The target is a bacterial YlxP-like protein.

Target sequence: MIVGIANIKLKFFTPHSLKEKRQIVKSLISKIMQHNVSVAEVGENDKWQLCELGIAAVGSDKKIVDSTFNSILKQIEQDGRAEIIDINIEIL

Starting antibody Fv, with heavy (H:) and light (L:) chains each numbered sequentially: VH: QVQLVQSGAEVKKPGASVKVSCKASGYLFGWFLIHWVRQAPGQGLEWMGWIDARNGDTNYTQMFQGRVTMTRDTSISTAYMEVSRLRSDDTAVYYCARGQRVRPRSNRMDVWGKGTTVTVSS VL: QSALTQPPSASGSPGQSVTISCTGTSSNIGYGDYVSWYQQHPGKAPKLMIYEVSKRPSGVPDRFSGSKSGNTASLTVSGLQAEDEADYYCSSLDRSGRVVFGGGTKLTVL

Here is the predicted structure of the unmutated complex.
């Protein structure tokens, strides 16, 4: 059993309030959860233009965990509402 | 474990070329930059440029614009840096280092290779 | 000729604090919050100690701190220990998106 943790920092360009930012974050979290992972906002909660997501993935080997995170990163990029500004990934 | 493993030391004559490799492991190579930084004997750090591992884009310092080529092979998670028309003052340790690919490009080089010594002597 | 100016040397006794300065221009240090500091022991690769002016990577002791005012960044090493004896380099992005380094400071622990 391999466990991976990702901390991903995002910057948004369009929200004009915390409420608008939180709607985008909830939408992204919903999409990310479809990869069979645990995901939550874990930082920058009080800022209009910033978000930190924490993601935990489980797989049978490192390749599976890496593939999951790569797919999530591609999904965020393709969604286009956020810019990925920092990536930190750890295999436990 | 995140690491960058560089190719071995090189001895070259003036006018030759050298190509240094940097193999990444333990992270998603295609989502980061690789910086190249050199250090001549007894001197400070000198930034040469970066390559974006995802798309192959490069940015070179102006001094190396005509002599350096940076490439990568994502299938083996390896970056390459080639210096042509070597001079004796290109004698240095050449490091690769991981950076974030977002804009503005980060100068946060958080993982470094051990360095590759290139000696240029006549 | 480094784009960023550091003192060539600094020193302190064990347990003291030392501050190393790094002066640039409005086009690099003063442009944004893109200052990093690197420690290098002889024969070793540089190690990231501070990024984004004042942030520490995991595993870097909190006795290393960074700050900036105008066009000058500072690294402070408190509670000096023998292993802190090394070369220290500041680094910044410039307006063109390129990286510039300081000339380095040799820190001696007396």
């Amino acid at each position: 059993m391999i466990v991976g943790i990702a901390n991903i920092k995002l910057k948004f360009f369009t929200p004009h309030s915390l409420k608008e930012k939180r709607q985008i974050v909830k939408s992204l979290i919903s999409k990310i959860m479809q990869h069979n992972v645990s995901v939550a906002e874990v930082g920058e909660n009080d800022k209009w233009q910033l978000c930190e997501l924490g993601i935990a993935a489980v797989g049978s080997d490192k390749k599976i965990v890496d593939s999951t995170f790569n797919s999530i990163l591609k999904q965020i990029e393709q969604d286009g509402r956020a810019e990925i500004i920092d990536i930190n990934i750890e295999i436990l | 474990q995140v690491q960058l493993v560089q190719s071995g030391a090189e001895v070259k004559k003036p006018g030759a070329s050298v190509k240094v490799s940097c193999k990444a492991s333990g992270y998603l190579f295609g989502w980061f930059l690789i910086h190249w930084v050199r250090q001549a004997p007894g001197q400070g750090l000198e930034w040469m440029g970066w390559i974006d591992a995802r798309n192959g884009d490069t940015n070179y310092t102006q001094m190396f614009q005509g002599r350096v080529t940076m490439t990568r092979d994502t299938s083996i998670s390896t970056a390459y840096m080639e210096v042509s028309r070597l001079r004796s003052d290109d004698t240095a340790v050449y490091y690769c280092a991981r950076g974030q690919r977002v804009r503005p490009r980060s100068n946060r080089m958080d993982v470094w290779g051990k360095g590759t010594t290139v000696t240029v002597s006549s | 000729q480094s784009a960023l100016t550091q003192p060539p040397s600094a020193s302190g006794s064990p347990g003291q604090s030392v501050t190393i300065s790094c002066t640039g221009t409005s086009s690099n240090i003063g442009y944004g919050d893109y200052v990093s500091w690197y420690q290098q022991h002889p024969g070793k690769a540089p190690k990231l100690m501070i990024y984004e002016v004042s942030k520490r990577p995991s595993g870097v002791p909190d006795r290393f701190s960074g700050s900036k005012s105008g066009n000058t960044a500072s690294l402070t090493v408190s509670g000096l220990q023998a292993e802190d004896e090394a070369d220290y380099y500041c680094s910044s992005l410039d307006r063109s998106g390129r990286v510039v380094f300081g000339g380095g400071t040799k820190l001696t622990v007396l």

Every structure and every statement about binding here comes from computation, not from experimental measurement.

## Trial 1

The starting design, the first baseline, receives H:R54D+H:R103N+H:R108A. H:R54 in CDR-H2 forms a salt bridge with target E77 (unprefixed residues are the target's). In CDR-H3, H:R108 forms one with D86, while H:R103 has no stable contact.

For this variant, predicted binding to the target is far lower. It cannot be placed reliably on the target. Aspartate would repel E77 and alanine cannot pair with D86, so lost charge complementarity is a likely cause.

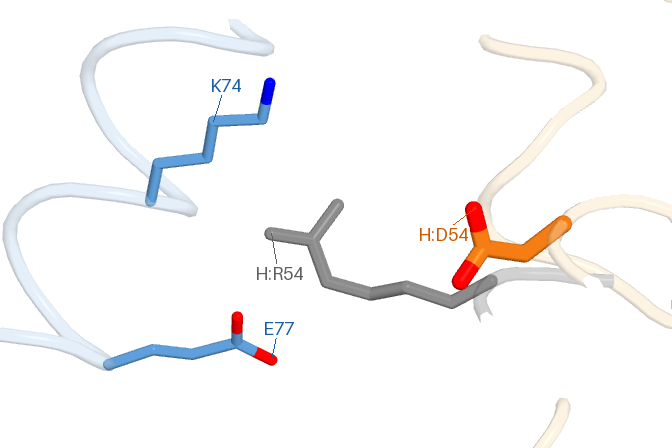
H:R54D is shown near target K74 and E77, with the old side chain gray, the new one orange and target residues blue. The close-ups each come from a single predicted structure, whose polar contacts are dashed; a bond that most other predictions lack is treated as absent in the text.

## Trial 2

The replacements are H:G26S+H:Y27R+H:Q100N. In CDR-H1, H:G26 only grazes K62 and H:Y27 has no lasting contact. H:Q100 in CDR-H3 rests against D86 and hydrogen-bonds to it and to the I87 backbone.

The variant's predicted affinity is greatly increased, and it becomes the baseline. The pose shifts. H:S26 and the H:R27 backbone hydrogen-bond to D66, and H:R27 also bonds to S67 and lies against N70. The shorter H:N100 preserves the glutamine's hydrogen bonds. H:V102 gains contact with D86 and I87, while H:W31 gains I84 but loses K74 and its bond to N70. Better polar anchoring to the target helix plausibly helps, though no single replacement can be credited.

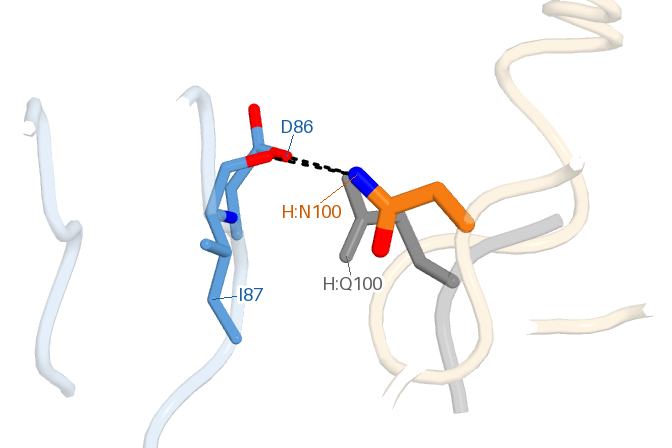
H:Q100N is shown with target D86 and I87.

## Trial 3

In H:R27V+H:R98Y, the first replacement removes the arginine that engages D66, S67 and N70. H:R98, in CDR-H3, only brushes I89.

If these replacements are made, binding is likely to be poorer. H:V27 retains only the N70 contact, H:Y98 finds no steady partner, and H:N100 loses its hydrogen bonds. H:R101 gains a salt bridge to D86, but this apparently cannot offset the polar contacts lost in both loops.

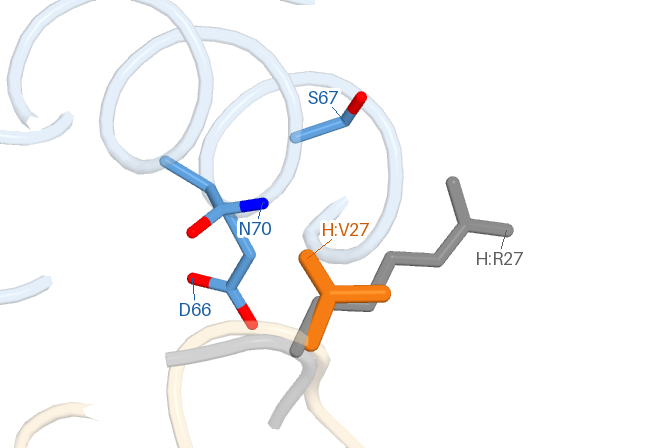
H:R27V is shown with target D66, S67 and N70.

## Trial 4

This trial makes H:L28F+H:V102A+H:R108Y. In the baseline, H:L28 of CDR-H1 sits against N70 and I89, H:V102 covers the strand from I84 to I87, and H:R108 pairs with D86.

For this variant, binding probably deteriorates sharply. No dependable complex emerges. Phenylalanine may crowd the leucine's site, alanine offers less nonpolar surface, and tyrosine lacks the positive charge; any of these could contribute.

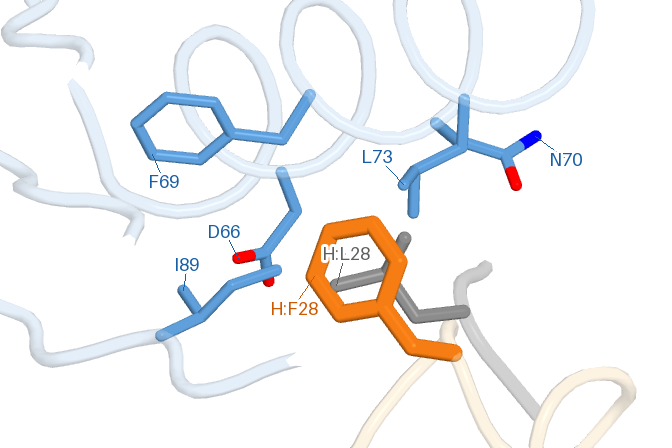
H:L28F is shown with target D66, F69, N70, L73 and I89.

## Trial 5

The pair H:S26I+H:R27W alters neighbors that both hydrogen-bond to D66, with H:R27 also reaching S67 and N70.

Binding after these replacements is predicted to deteriorate. Both new side chains lie against D66 and the backbone bond at H:27 survives, but that position loses S67 and N70. Despite new hydrogen bonds elsewhere, H:R103 also loses the salt bridge it makes with D86 in the baseline. Bulky, greasy groups may be poor partners for the charged D66.

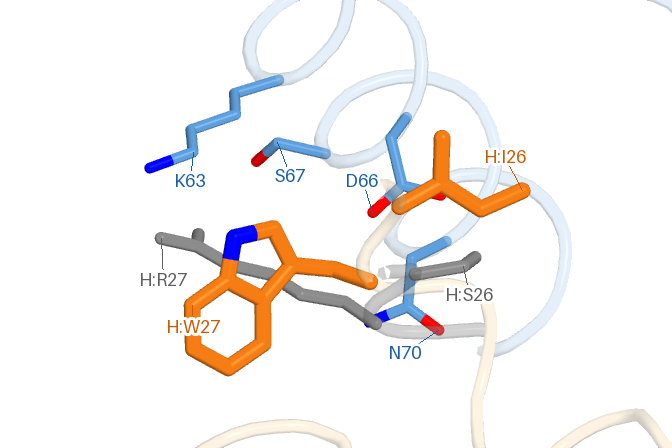
H:S26I+H:R27W is shown with target K63, D66, S67 and N70.

## Trial 6

Next comes H:R27Y+H:L28M+H:R103Q. H:R27 bonds to D66 and S67, H:L28 touches N70 and I89, and H:R103 forms a salt bridge with D86.

For this combination, predicted binding is much lower. H:Y27 keeps the backbone bond and contacts K63, S67 and N70, while H:M28 spreads over D66, F69, N70 and I89. However, H:Q103 leaves the target and H:V102 loses D86. Removing positive charge near acidic residues may outweigh the broader packing.

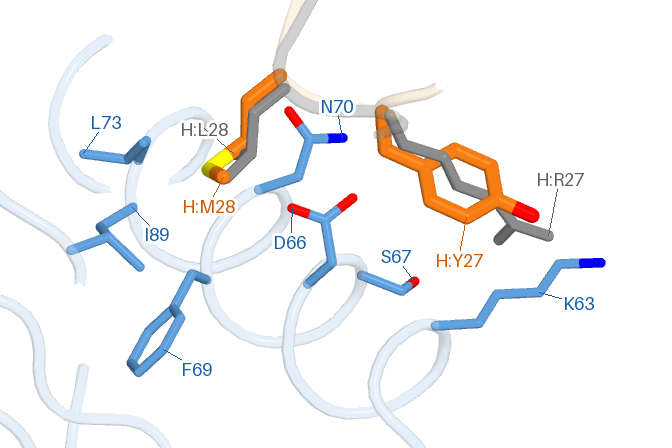
H:R27Y+H:L28M is shown with target K63, D66, S67, F69, N70, L73 and I89.

## Trial 7

The replacements H:R103K+H:R108I change the CDR-H3 arginines that form salt bridges with D86.

The variant's predicted affinity is greatly decreased relative to the baseline. H:K103 maintains its salt bridge, but H:I108 makes no stable contact. The hydrogen bonds of H:N100 and the H:R27 backbone disappear too. Since lysine preserves the local interaction, suspicion falls mainly on losing H:R108, although that change is not isolated.

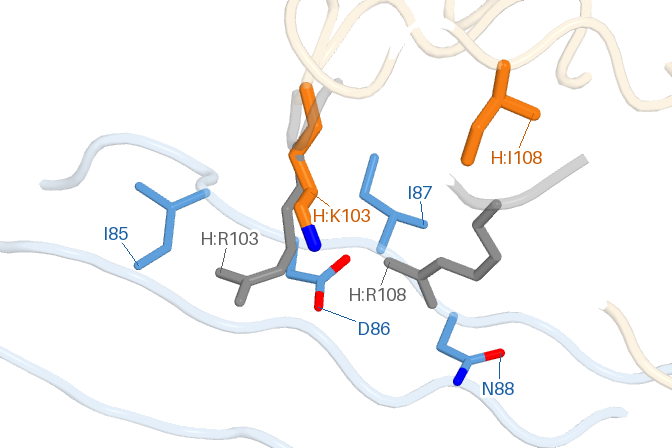
H:R103K+H:R108I is shown with target I85, D86, I87 and N88.

## Trial 8

Both chains change in H:V102I+H:R108F+L:S58D. H:V102 lies along I84 to I87, H:R108 pairs with D86, and L:S58 in CDR-L2 hydrogen-bonds to E90.

With these replacements, binding is likely to be much poorer. The modelled placement is too uncertain to assign contacts. Isoleucine is a modest enlargement, so charge is the more obvious explanation: D86 loses a positive partner, and the new aspartate could repel E90.

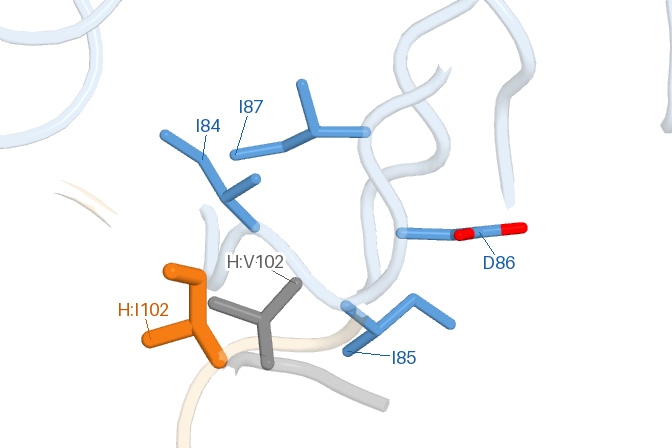
H:V102I is shown with target I84, I85, D86 and I87.

## Trial 9

This trial tests H:W31P+H:R54Y. H:W31 in CDR-H1 spans helix residues L73 and E77 and strand residues I84 and I87. H:R54 supplies a salt bridge to E77.

For this variant, binding probably deteriorates severely, and no trustworthy pose is found. Proline cannot cover the hydrophobic surface that an indole ring does and may distort the loop, while tyrosine cannot balance the charge of E77.

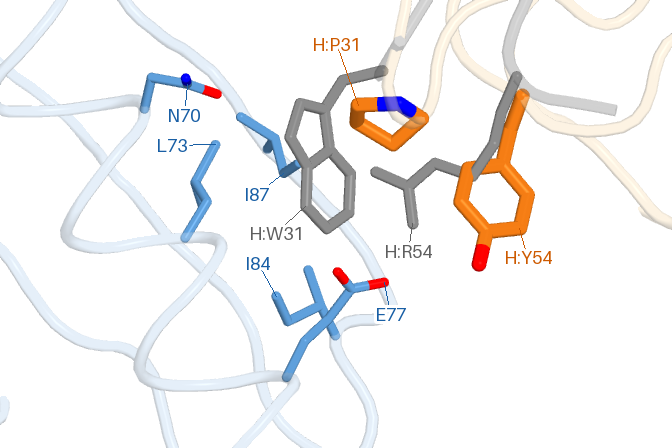
H:W31P+H:R54Y is overlaid on the baseline pose, with target N70, L73, E77, I84 and I87.

## Trial 10

The combination H:R27Y+H:V102L+H:R103P replaces the arginine at D66, S67 and N70, the valine along I84 to I87, and an arginine paired with D86.

Binding after these changes is expected to deteriorate greatly. H:Y27 merely skims K62, E90 and I91. H:L102 retains only I87, H:P103 scarcely reaches I85, and H:N100 loses its bond to D86. Proline's restricted backbone and leucine's different branching may spoil the fit of CDR-H3 along the strand.

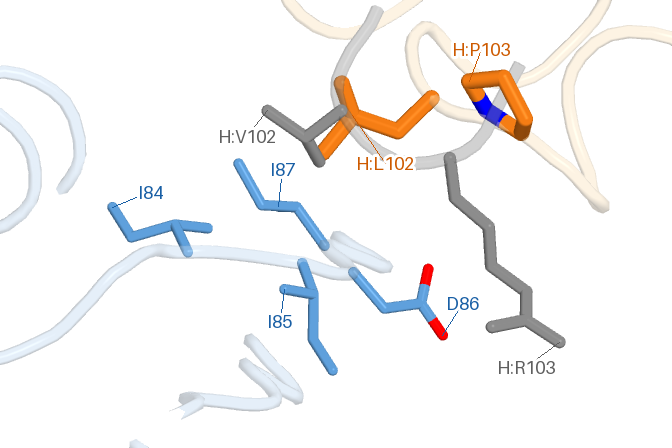
H:V102L+H:R103P is shown with target I84, I85, D86 and I87.

## Trial 11

In H:S26G+L:S58M, each replacement removes a serine that hydrogen-bonds to an acidic residue, H:S26 to D66 and L:S58 to E90.

For this pair, predicted binding is higher, and the variant becomes the baseline. L:M58 rests against I5 and E90, while H:G26 hardly contacts D66. H:L28 now touches D66 and bonds to it through its backbone, and H:W31 regains its bond to N70. The H:R27 bond to S67 and the H:R103 salt bridge are lost. Methionine's nonpolar reach and glycine's flexibility could each help, but their effects are not separated.

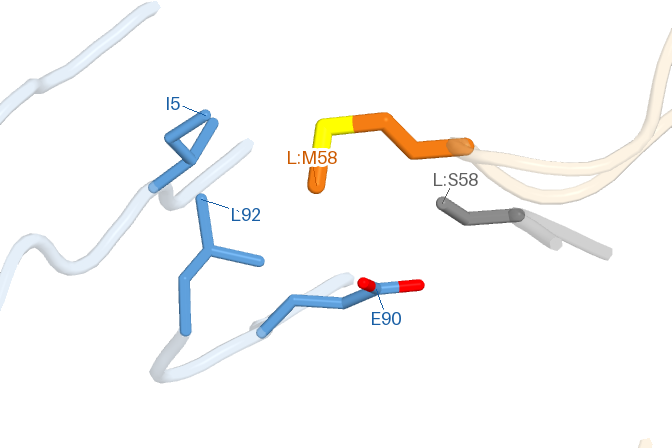
L:S58M is shown with target I5, E90 and L92.

## Trial 12

The new baseline receives H:F32G+H:V102A+H:R103K. H:F32 in CDR-H1 makes marginal contact with I87, H:V102 covers I85 to I87, and H:R103 leans on D86.

The variant's predicted affinity is sharply decreased, with no reliable bound arrangement. Lysine conserves charge, but the other replacements strip nonpolar bulk near I87. The phenylalanine might also support the antibody's own loops, a role that target contacts would not reveal.

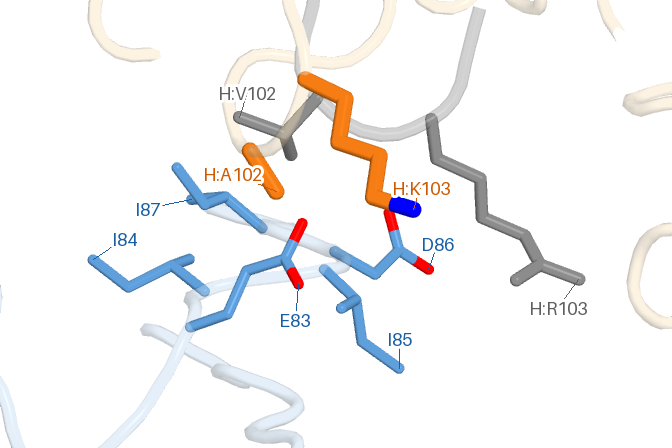
H:V102A+H:R103K is shown with target E83, I84, I85, D86 and I87.

## Trial 13

Here the replacements are H:R27Q+H:R98Y. H:R27 touches N70 and bonds to D66 through its backbone, and H:R98 now hydrogen-bonds to the I89 backbone.

If both are made, binding is likely to be far poorer. H:Q27 keeps the arginine's contacts and adds a bond to S67, yet H:Y98 has no lasting partner. The H:L28 backbone bond and H:R108 salt bridge also vanish. As in trial 3, H:R98Y accompanies weakened contact with D86, suggesting that H:R98 helps position CDR-H3, though H:R27 changes both times.

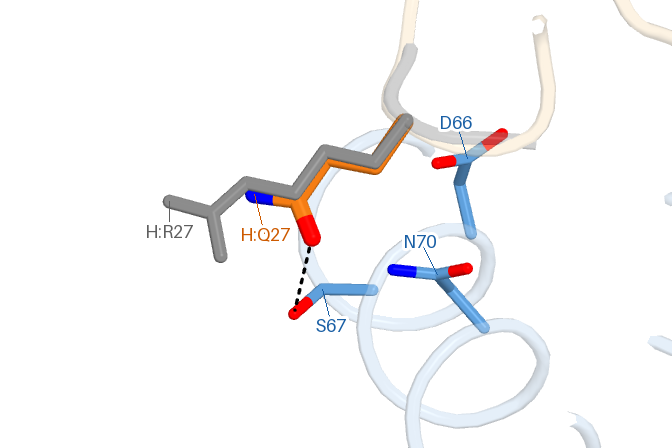
H:R27Q is shown with target D66, S67 and N70.

## Trial 14

The set H:R27N+H:L28Y+H:F32Y lies within CDR-H1. H:R27 and H:L28 make backbone bonds to D66 and touch N70, the leucine also nestles against F69 and I89, and H:F32 grazes I87.

For this variant, binding probably deteriorates greatly, and its position on the target is unresolved. Like phenylalanine in trial 4, tyrosine may be too bulky for H:28, but the accompanying replacements leave this uncertain.

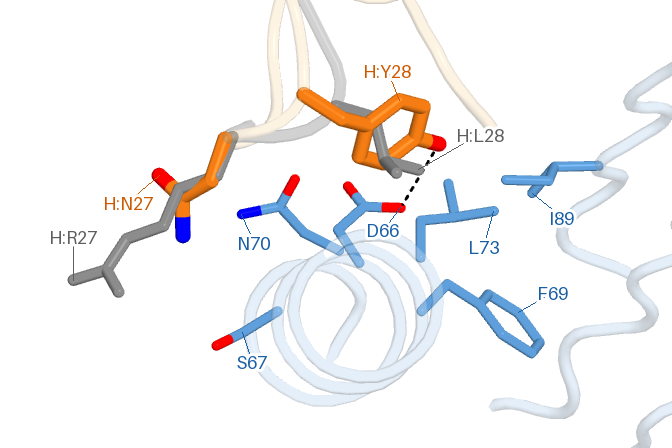
H:R27N+H:L28Y is shown with target D66, S67, F69, N70, L73 and I89.

## Trial 15

This trial makes H:L28P+H:D110I. H:L28 contacts D66, F69, N70 and I89 and bonds to D66 through its backbone. H:D110 in CDR-H3 only just reaches N88.

Binding after these replacements is predicted to deteriorate severely, and no credible pose results. Proline has no backbone NH to donate to D66 and lacks leucine's reach. Replacing H:D110 might additionally disturb the base of its loop.

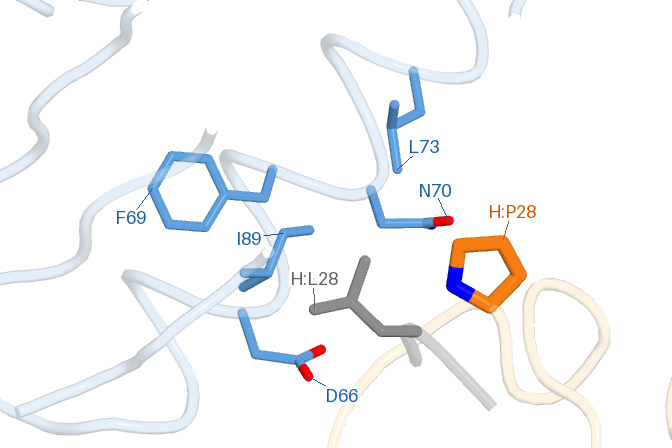
H:L28P is overlaid on the baseline pose, with target D66, F69, N70, L73 and I89.

## What the predictions favor

The best design comes from trial 11 and is predicted to bind far better than the start, with a confidently modelled interface. It carries H:Y27R+H:Q100N+L:S58M, with H:26 back to glycine.

Final sequence: VH: QVQLVQSGAEVKKPGASVKVSCKASGRLFGWFLIHWVRQAPGQGLEWMGWIDARNGDTNYTQMFQGRVTMTRDTSISTAYMEVSRLRSDDTAVYYCARGNRVRPRSNRMDVWGKGTTVTVSS VL: QSALTQPPSASGSPGQSVTISCTGTSSNIGYGDYVSWYQQHPGKAPKLMIYEVSKRPMGVPDRFSGSKSGNTASLTVSGLQAEDEADYYCSSLDRSGRVVFGGGTKLTVL

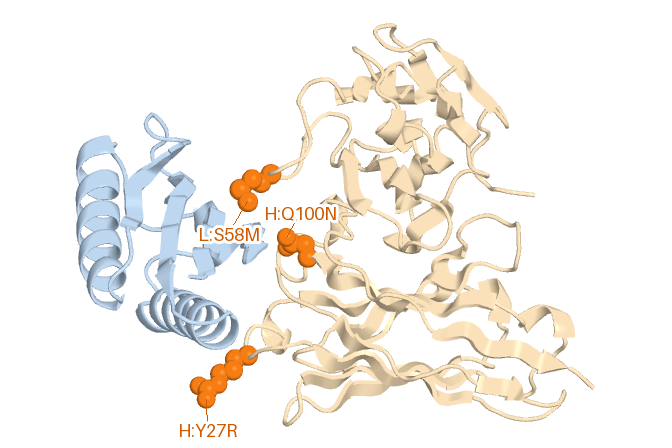
The final complex is shown with the target pale blue, the binder pale orange and side chains that differ from the start as orange spheres.

Along the target helix, the predictions favor arginine at H:27, backbone bonds from H:27 and H:28 to D66, and leucine at H:28 against F69 and I89. Tryptophan at H:31 bonds to N70 and covers L73, I84 and I87, while arginine at H:54 pairs with E77.

Along the strand, they favor positive charge near D86, especially H:R108, and hydrogen-bonding side chains, with H:N100 reaching D86 and the I87 backbone and H:R98 the I89 backbone. Compact valine at H:102 covers I85 to I87, and flexible methionine at L:58 reaches I5 and E90.

They disfavor removing these arginines, placing acids opposite E77 or E90, putting aromatic rings at H:28, shrinking the nonpolar side chains and introducing proline into the contact loops. Because every trial combines replacements, these preferences are inferences about each position.